# Fitting a nanobody to a Bacillus endonuclease

This site on a Bacillus endonuclease mixes aromatic and aliphatic side chains with charged and polar ones, mostly along helices. A binder has to cover the oily parts without stranding polar groups away from water.

Target sequence: MDGYQFEEFVAQLFQDMGYKTEVTSGSGDYGIDVIARRKGLNIGIQAKRYSDKVPNKAVQEVIAGIAFYNLDRGLVTTNNYYTKQAQNQAKSTNVLLWERDILQQKLREVYGDMQNLDKRE

Starting nanobody: QVQLQESGGGLVQPGGSLRLSCAASGFTGPIFMQGWVRQAPGEGREWVSAIYWEGSFTYYADSVKGRFTIARDNVKNTLYLLMDSLKSDDTAVYYCARRNITRDRSSGRYYYWGQGTQVTVSS

Predicted structure:
């Protein structure tokens, strides 16, 4: 039973980083799949699994979603990579891009520490 | 009831190979990660390797990179650790660990554990 969606995986990661997370639903998500909140910082996240590189439209959607949900920052994250156009557009906006390599690094940073393994048997 | 059941440990000579298995049963809901933790006598626990989500992301401890391979068979609901070029330092009890996705922050980072399987590398 491994058919769960990528946004649920991303939401769990941010929860473990200390955010309170909410996965948005329905066709009216306004370009935001996960809302991650902590004191003083609310982030709108688009978490899409693509078979190809993520296009610049994802950046545009997050910009609109930030405004709709009244959030502080935007993030696009993927298990893949971004087109050059998406990278260039993100430089001219306040939207961060996390590609596959950054997600890999975050997983190592958050879960590589053995000190929190001592529950459930 | 949920269960993780390891097998495949044993006594092997240095340079030898073993394959560990971890059969999962009774679990519902999506997987966040599965992995292998080892503990040698008198030592702390160490993540050996992990596989996240549907298998797109993996982790290996530096001490095992290039020698160990983690894999999952979704049909059999079984996690494997393929161990090659075994050294005496790999001697330990190996535990299978699993974490599902949860939305309840009060649950924390809880892992389900198996009972462990002994690996002994000795001349």
């Amino acid at each position: 039973m491994d058919g769960y969606q990528f946004e649920e995986f991303v939401a769990q990661l941010f929860q473990d980083m200390g955010y309170k997370t909410e996965v948005t639903s329905g066709s009216g998500d306004y370009g935001i799949d996960v809302i991650a909140r902590r004191k003083g910082l609310n982030i709108g996240i688009q978490a899409k699994r693509y078979s190809d590189k993520v296009p610049n439209k994802a950046v545009q959607e997050v910009i609109a979603g930030i405004a709709f949900y009244n959030l502080d920052r935007g993030l696009v994250t993927t298990n893949n990579y971004y087109t050059k156009q998406a990278q260039n557009q993100a430089k001219s906006t306040n939207v961060l891009l996390w590609e596959r390599d950054i997600l890999q690094q975050k997983l190592r940073e958050v879960y590589g520490d053995m000190q929190n393994l001592d529950k459930r048997e | 009831q949920v269960q993780l059941q390891e097998s495949g440990g044993g006594l092997v000579q240095p340079g030898g190979s073993l394959r560990l298995s971890c059969a999962a049963s009774g679990f519902t809901g999506p997987i966040f990660m599965q992995g292998w933790v080892r503990q040698a006598p008198g030592e702390g626990r160490e993540w050996v390797s992990a596989i996240y989500w549907e298998g797109s992301f993996t982790y290996y401890a530096d001490s095992v990179k290039g020698r160990f391979t983690i894999a999952r068979d979704n049909v059999k609901n079984t996690l494997y650790l393929l161990m090659d070029s075994l050294k005496s330092d790999d001697t330990a009890v190996y535990y299978c660990a699993r974490r599902n996705i949860t939305r309840d922050r009060s649950s924390g980072r809880y892992y389900y554990w198996g009972q462990g399987t002994q690996v002994t590398v000795s001349s």

Every structure here, and every gain or loss, is computed rather than measured. Each step makes substitutions in the incumbent, the best nanobody so far. Numbering is sequential along each chain, and CDR1 to CDR3 are the nanobody's binding loops.

## Step 1: P to S at position 30, W to S at 53, R to P at 105

Problem: What follows from shrinking a residue in each loop?

Solution: The combination is predicted to be severely damaging. No reliable binding arrangement emerges, possibly because W53 no longer covers target F6, F9, R49 and N79.

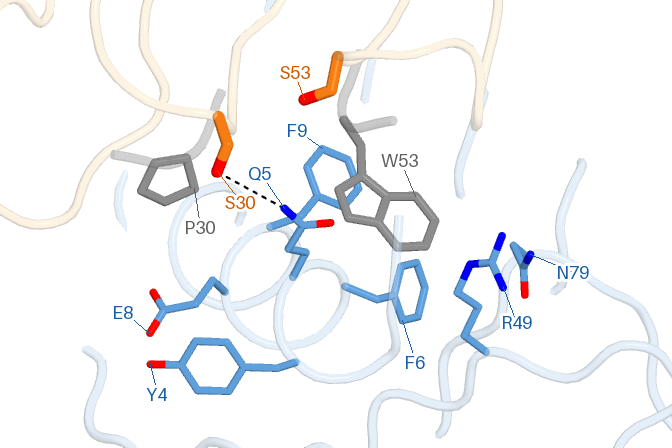
Serines at 30 and 53 near target F6, E8 and F9, with old side chains gray, new ones orange and target residues blue. Only one of the repeated predictions is pictured each time, with dashes for its possible hydrogen bonds; the discussion ignores those that don't recur across predictions.

## Step 2: Y to R at position 59, R to S at 99, R to P at 103

Problem: What if CDR2 gains an arginine while CDR3 sheds two?

Solution: Binding is predicted to weaken. Position 99 loses its salt bridge to target D16, and R59 puts positive charge beside target R108. Both plausibly contribute.

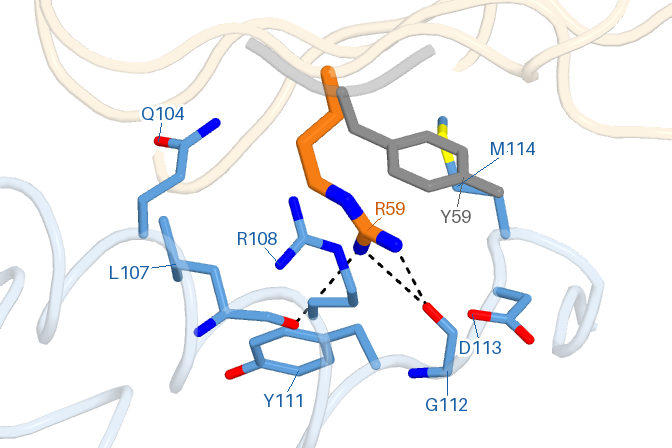
Y to R at 59, near target R108.

## Step 3: F to R at position 32, Y to W at 59, R to D at 109

Problem: How do new charges in CDR1 and CDR3 combine with a larger CDR2 ring?

Solution: They are predicted to destabilize the complex greatly, leaving its geometry uncertain. F32 lies against target F9, Q12 and Y111, a largely aromatic setting that probably suits arginine poorly.

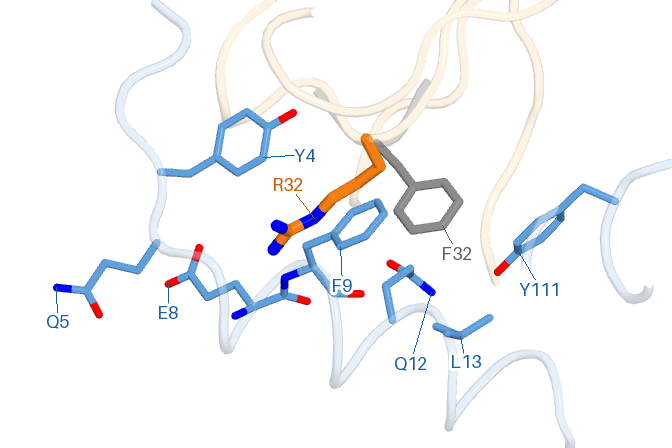
F to R at 32, overlaid on the incumbent's pose near target F9 and Y111.

## Step 4: I to Y at position 31, R to D at 99

Problem: What about an extra CDR1 ring and a CDR3 charge reversal?

Solution: Predicted binding weakens sharply, and the nanobody cannot be placed reliably. I31 has no steady contact to lose, so suspicion falls on swapping target D16's positive partner for another acid.

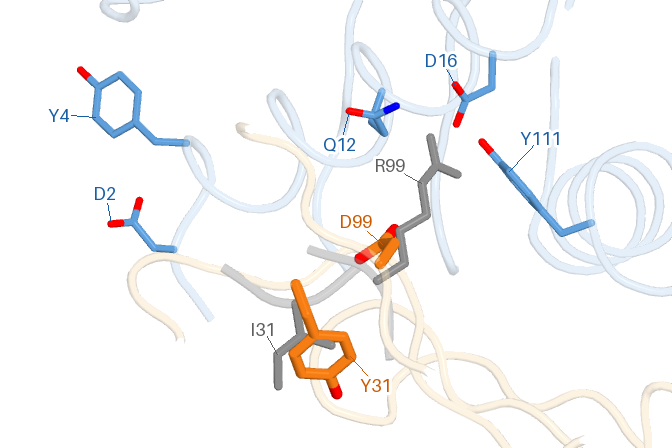
I to Y at 31 and R to D at 99, near target Y4 and D16.

## Step 5: I to W at position 31, T to Q at 58, Y to F at 111

Problem: Can CDR1 and CDR2 grow while CDR3 drops a hydroxyl?

Solution: This is predicted to be highly damaging, with no trustworthy docking. The old contacts offer little explanation: T58 bonds to target Q104 through its backbone, and binder Y111 rests on target L117, as phenylalanine presumably could.

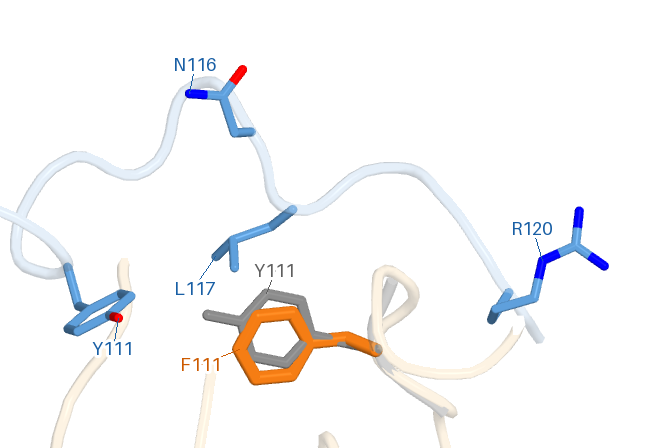
Y to F at 111, overlaid on the incumbent's pose near target L117.

## Step 6: Y to F at position 52, W to Y at 53, I to G at 101

Problem: What comes of trimming two CDR2 aromatics and removing a CDR3 side chain?

Solution: The modelled interface improves, making this the incumbent. F52 keeps its contacts with target F9, L107 and Y111. Y53 gives up target N79 but adds Y4, Q5 and a hydrogen bond to the F6 backbone, perhaps outweighing the packing lost with I101.

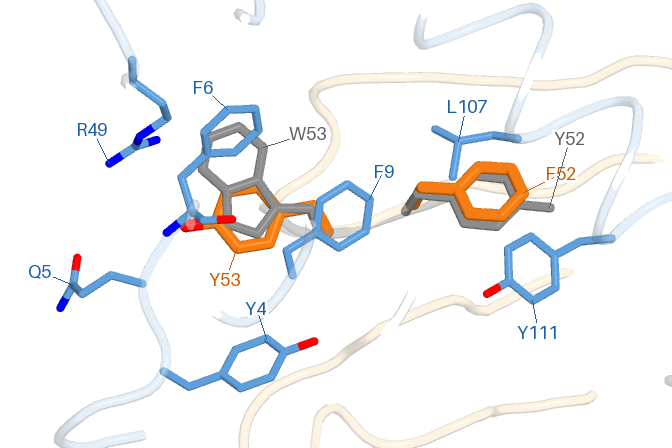
Y to F at 52 and W to Y at 53, near target F6 and F9.

## Step 7: E to D at position 54, S to V at 56, Y to N at 59

Problem: How does CDR2 fare with a shorter acid, a valine and an amide?

Solution: Binding is predicted to strengthen, and all three substitutions carry forward. Where Y59 leans on target R108, N59 hydrogen-bonds to Q104 and the L107 backbone; an amide can both donate and accept such bonds. V56 trades a backbone bond to target R100 for packing.

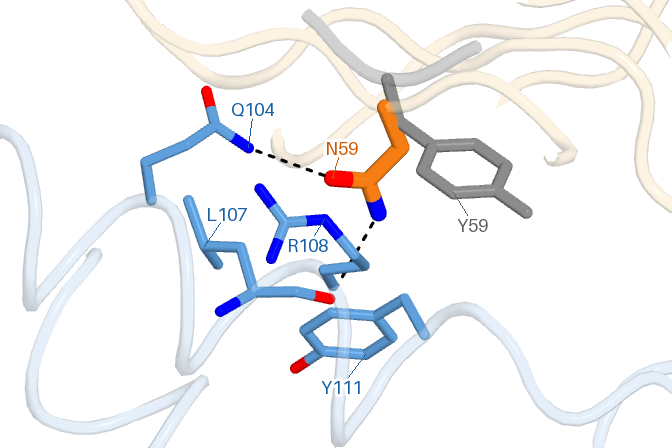
Y to N at 59, near target Q104 and L107.

## Step 8: Y to W at position 53, G to I at 101, R to M at 109

Problem: What if two original residues return alongside a CDR3 methionine?

Solution: The modelled interface deteriorates. I101 regains target E8 and F9, and M109 meets target D16, but W53 lacks tyrosine's contact with target Q5 and its bond to F6. Tyrosine may simply fit better.

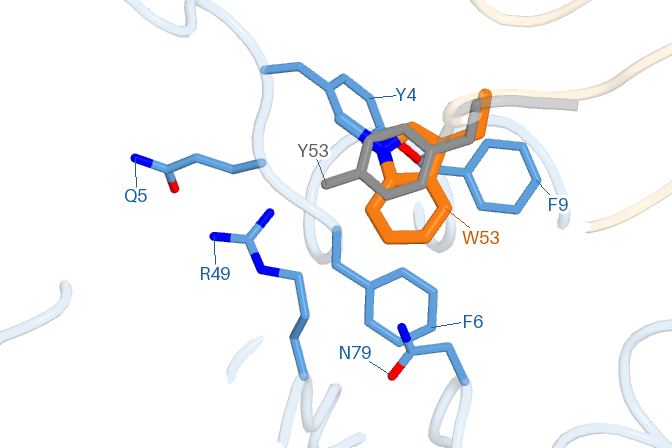
Y to W at 53, near target Q5 and F6.

## Step 9: M to L at position 33, F to T at 52

Problem: Do branched side chains suit these CDR1 and CDR2 positions?

Solution: The pair is predicted to weaken binding markedly. Both positions lose target Y111, with L33 touching target L117 instead, which suggests that covering this tyrosine matters.

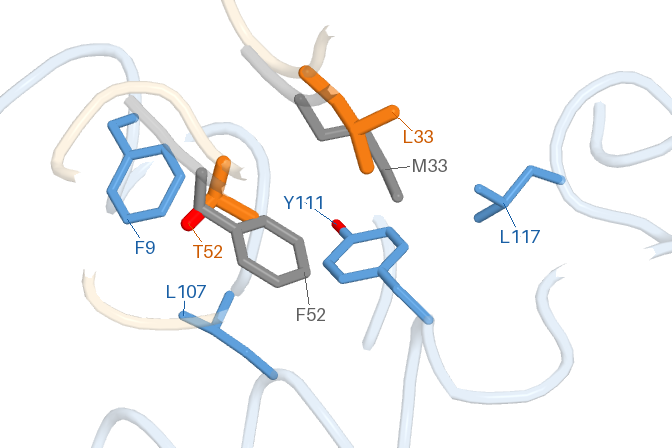
M to L at 33 and F to T at 52, near target Y111 and L117.

## Step 10: I to V at position 31, Y to S at 53, R to P at 105

Problem: How does this incumbent respond to smaller residues in every loop?

Solution: The changes are predicted to be damaging. S53 reaches only target Y4, abandoning Q5, F6 and F9, while P105 loses target Q15. Reduced packing is a likely cause.

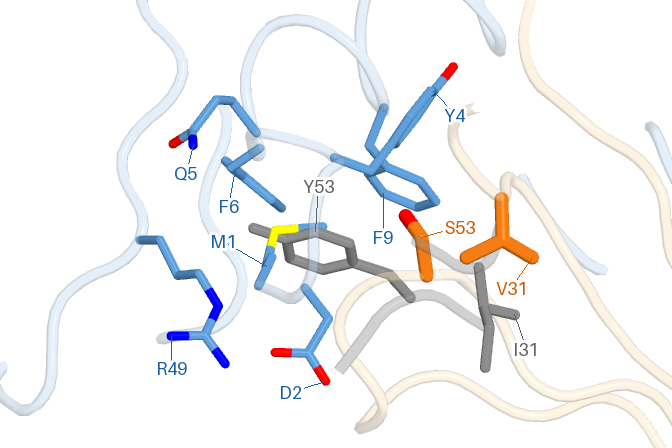
I to V at 31 and Y to S at 53, near target Y4 and F9.

## Step 11: Y to T at position 53, R to S at 109, Y to W at 110

Problem: Can aromatic bulk shift from CDR2 to CDR3?

Solution: The shift is predicted to destabilize the complex. W110 picks up target R120, apparently too little compensation when T53 retains only target F9.

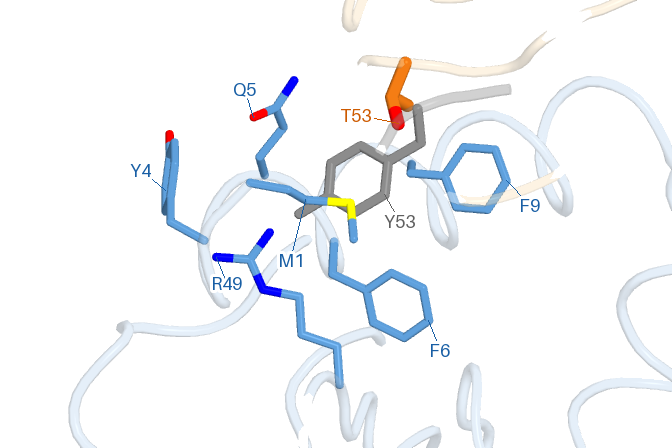
Y to T at 53, near target F6 and F9.

## Step 12: F to I at position 32, F to L at 57

Problem: Can aliphatic residues replace rings in CDR1 and CDR2?

Solution: Predicted binding falls steeply, with no dependable placement. F32 covers target F9 and Y111, and F57 spans target N79, R100, L103, Q104 and L107. Hydrophobicity alone seems insufficient for at least one position.

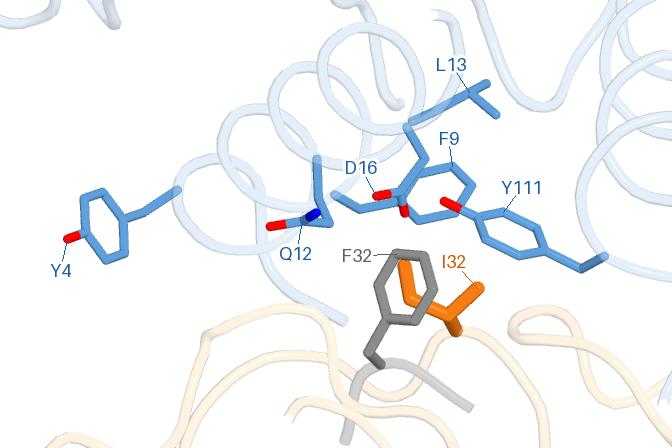
F to I at 32, near target F9 and Y111.

## Step 13: V to G at position 56, N to Y at 59, R to S at 105

Problem: What if CDR2 regains a tyrosine while two other residues shrink?

Solution: The modelled interface deteriorates. Y59 reaches target R108 and G112 but forfeits the bonds to Q104 and L107. G56 bonds to target R100 through its backbone, which may not replace valine's packing.

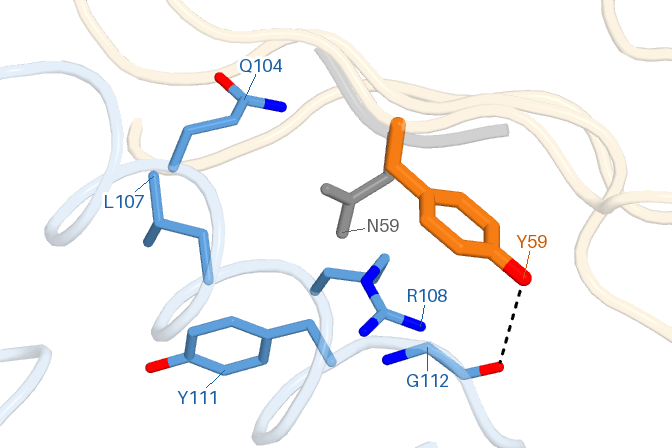
N to Y at 59, near target R108 and G112.

## Step 14: I to T at position 31, F to W at 32, R to L at 103

Problem: How do a hydroxyl and larger ring in CDR1 pair with one less CDR3 charge?

Solution: They are predicted to be very damaging, and no convincing complex forms. Tryptophan may crowd the space F32 fills, and leucine cannot reproduce R103's salt bridge to target E8.

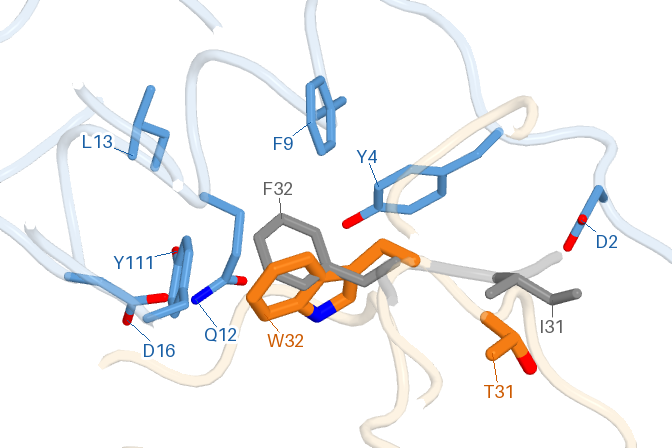
I to T at 31 and F to W at 32, near target Y4 and F9.

## Step 15: G to P at position 55, R to P at 105

Problem: What do prolines do in CDR2 and CDR3?

Solution: They are predicted to be advantageous and join the incumbent. Contacts hardly explain it: P55 has no steady partner, and P105 touches target Q15 as arginine does. Framework R45 gains target M114, while Y53 loses its hydrogen bond. Loop stiffening might help, though P105 also appears in the unfavorable steps 1 and 10.

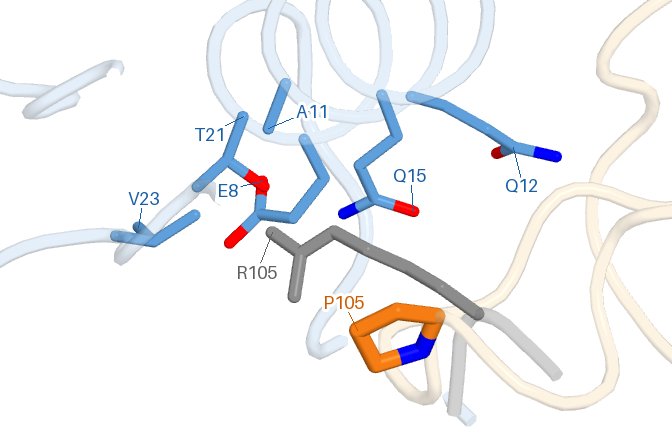
R to P at 105, near target Q15.

## Step 16: M to L at position 33, N to E at 59

Problem: What happens with a CDR1 leucine and another CDR2 acid?

Solution: Binding is predicted to weaken. E59 gains a salt bridge to target R108 but loses the bond to the L107 backbone, perhaps because a carboxylate cannot donate hydrogen bonds. L33 still touches target Y111, yet may share responsibility.

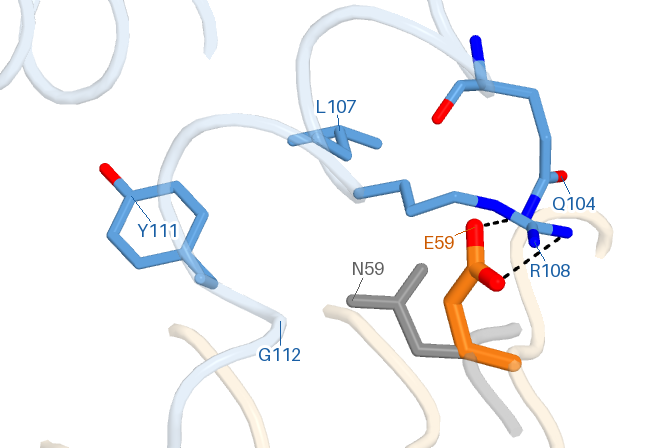
N to E at 59, near target L107 and R108.

## Step 17: Y to R at position 53, D to E at 54, R to G at 103

Problem: Can an arginine move from CDR3 to CDR2, beside a longer acid?

Solution: The modelled interface deteriorates badly. E54 preserves the salt bridge to target R49 but not the bond to N79. R53 holds only target Y4, and losing F6 and F9 is probably costly.

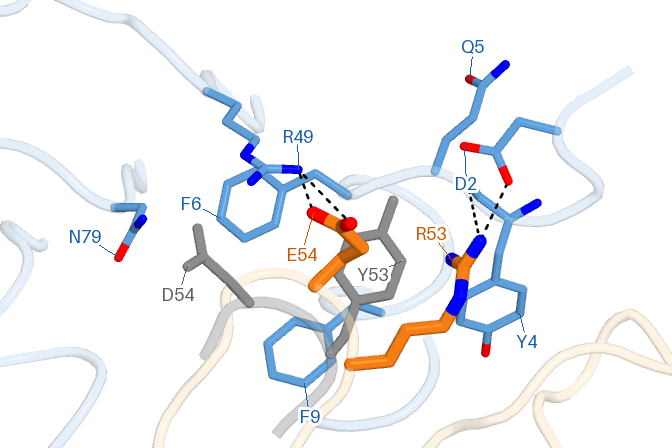
Y to R at 53 and D to E at 54, near target Y4 and R49.

## Step 18: G to Y at position 108, R to E at 109

Problem: How does CDR3 take an added ring and a reversed charge?

Solution: The pair is predicted to destabilize the complex substantially. Y108 adds contacts with target Q15 and T21, and E109 pairs with target R120 but also approaches acidic D16. That repulsion, plus lost framework packing against target M114 and L117, may outweigh the gains.

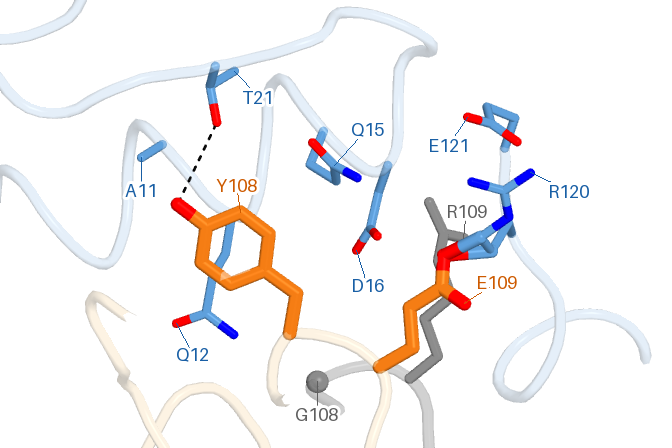
G to Y at 108 and R to E at 109, near target Q15, D16 and R120.

## The resulting design

The best design comes from step 15 and includes the substitutions of steps 6 and 7. It is predicted to bind far better than the start, with a confidently modelled interface.

Final nanobody: QVQLQESGGGLVQPGGSLRLSCAASGFTGPIFMQGWVRQAPGEGREWVSAIFYDPVFTNYADSVKGRFTIARDNVKNTLYLLMDSLKSDDTAVYYCARRNGTRDPSSGRYYYWGQGTQVTVSS

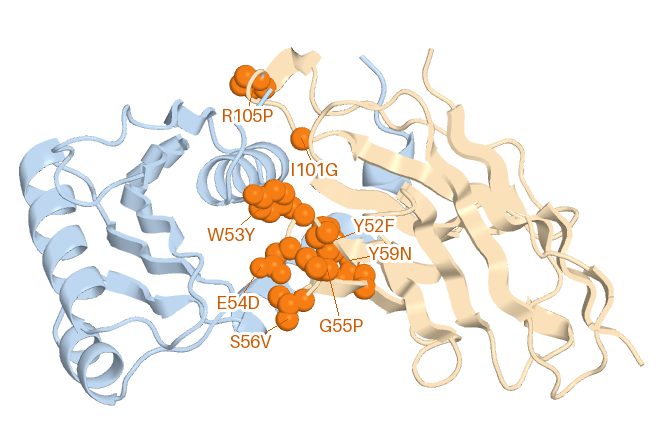
The final complex, with the target pale blue, the binder pale orange and substituted side chains as orange spheres.

## What this target wants

The predictions favor an aromatic core: binder F32 and F52 against target F9 and Y111, Y53 across target Y4, Q5, F6 and F9, and F57 over target L103 and L107. Binder M33 adds cover for target Y111, while hydrophobic framework residues meet target M114 and L117.

Around that core, they favor matched polar groups: basic R99 facing target D16, acidic D54 facing target R49, and an amide at 59 for target Q104 and the L107 backbone. Valine at 56, glycine at 101 and prolines at 55 and 105 accompany gains, although no substitution is tested alone.

They disfavor replacing core rings with small, aliphatic or charged residues, enlarging position 32, and placing like charges beside target D16 or R108.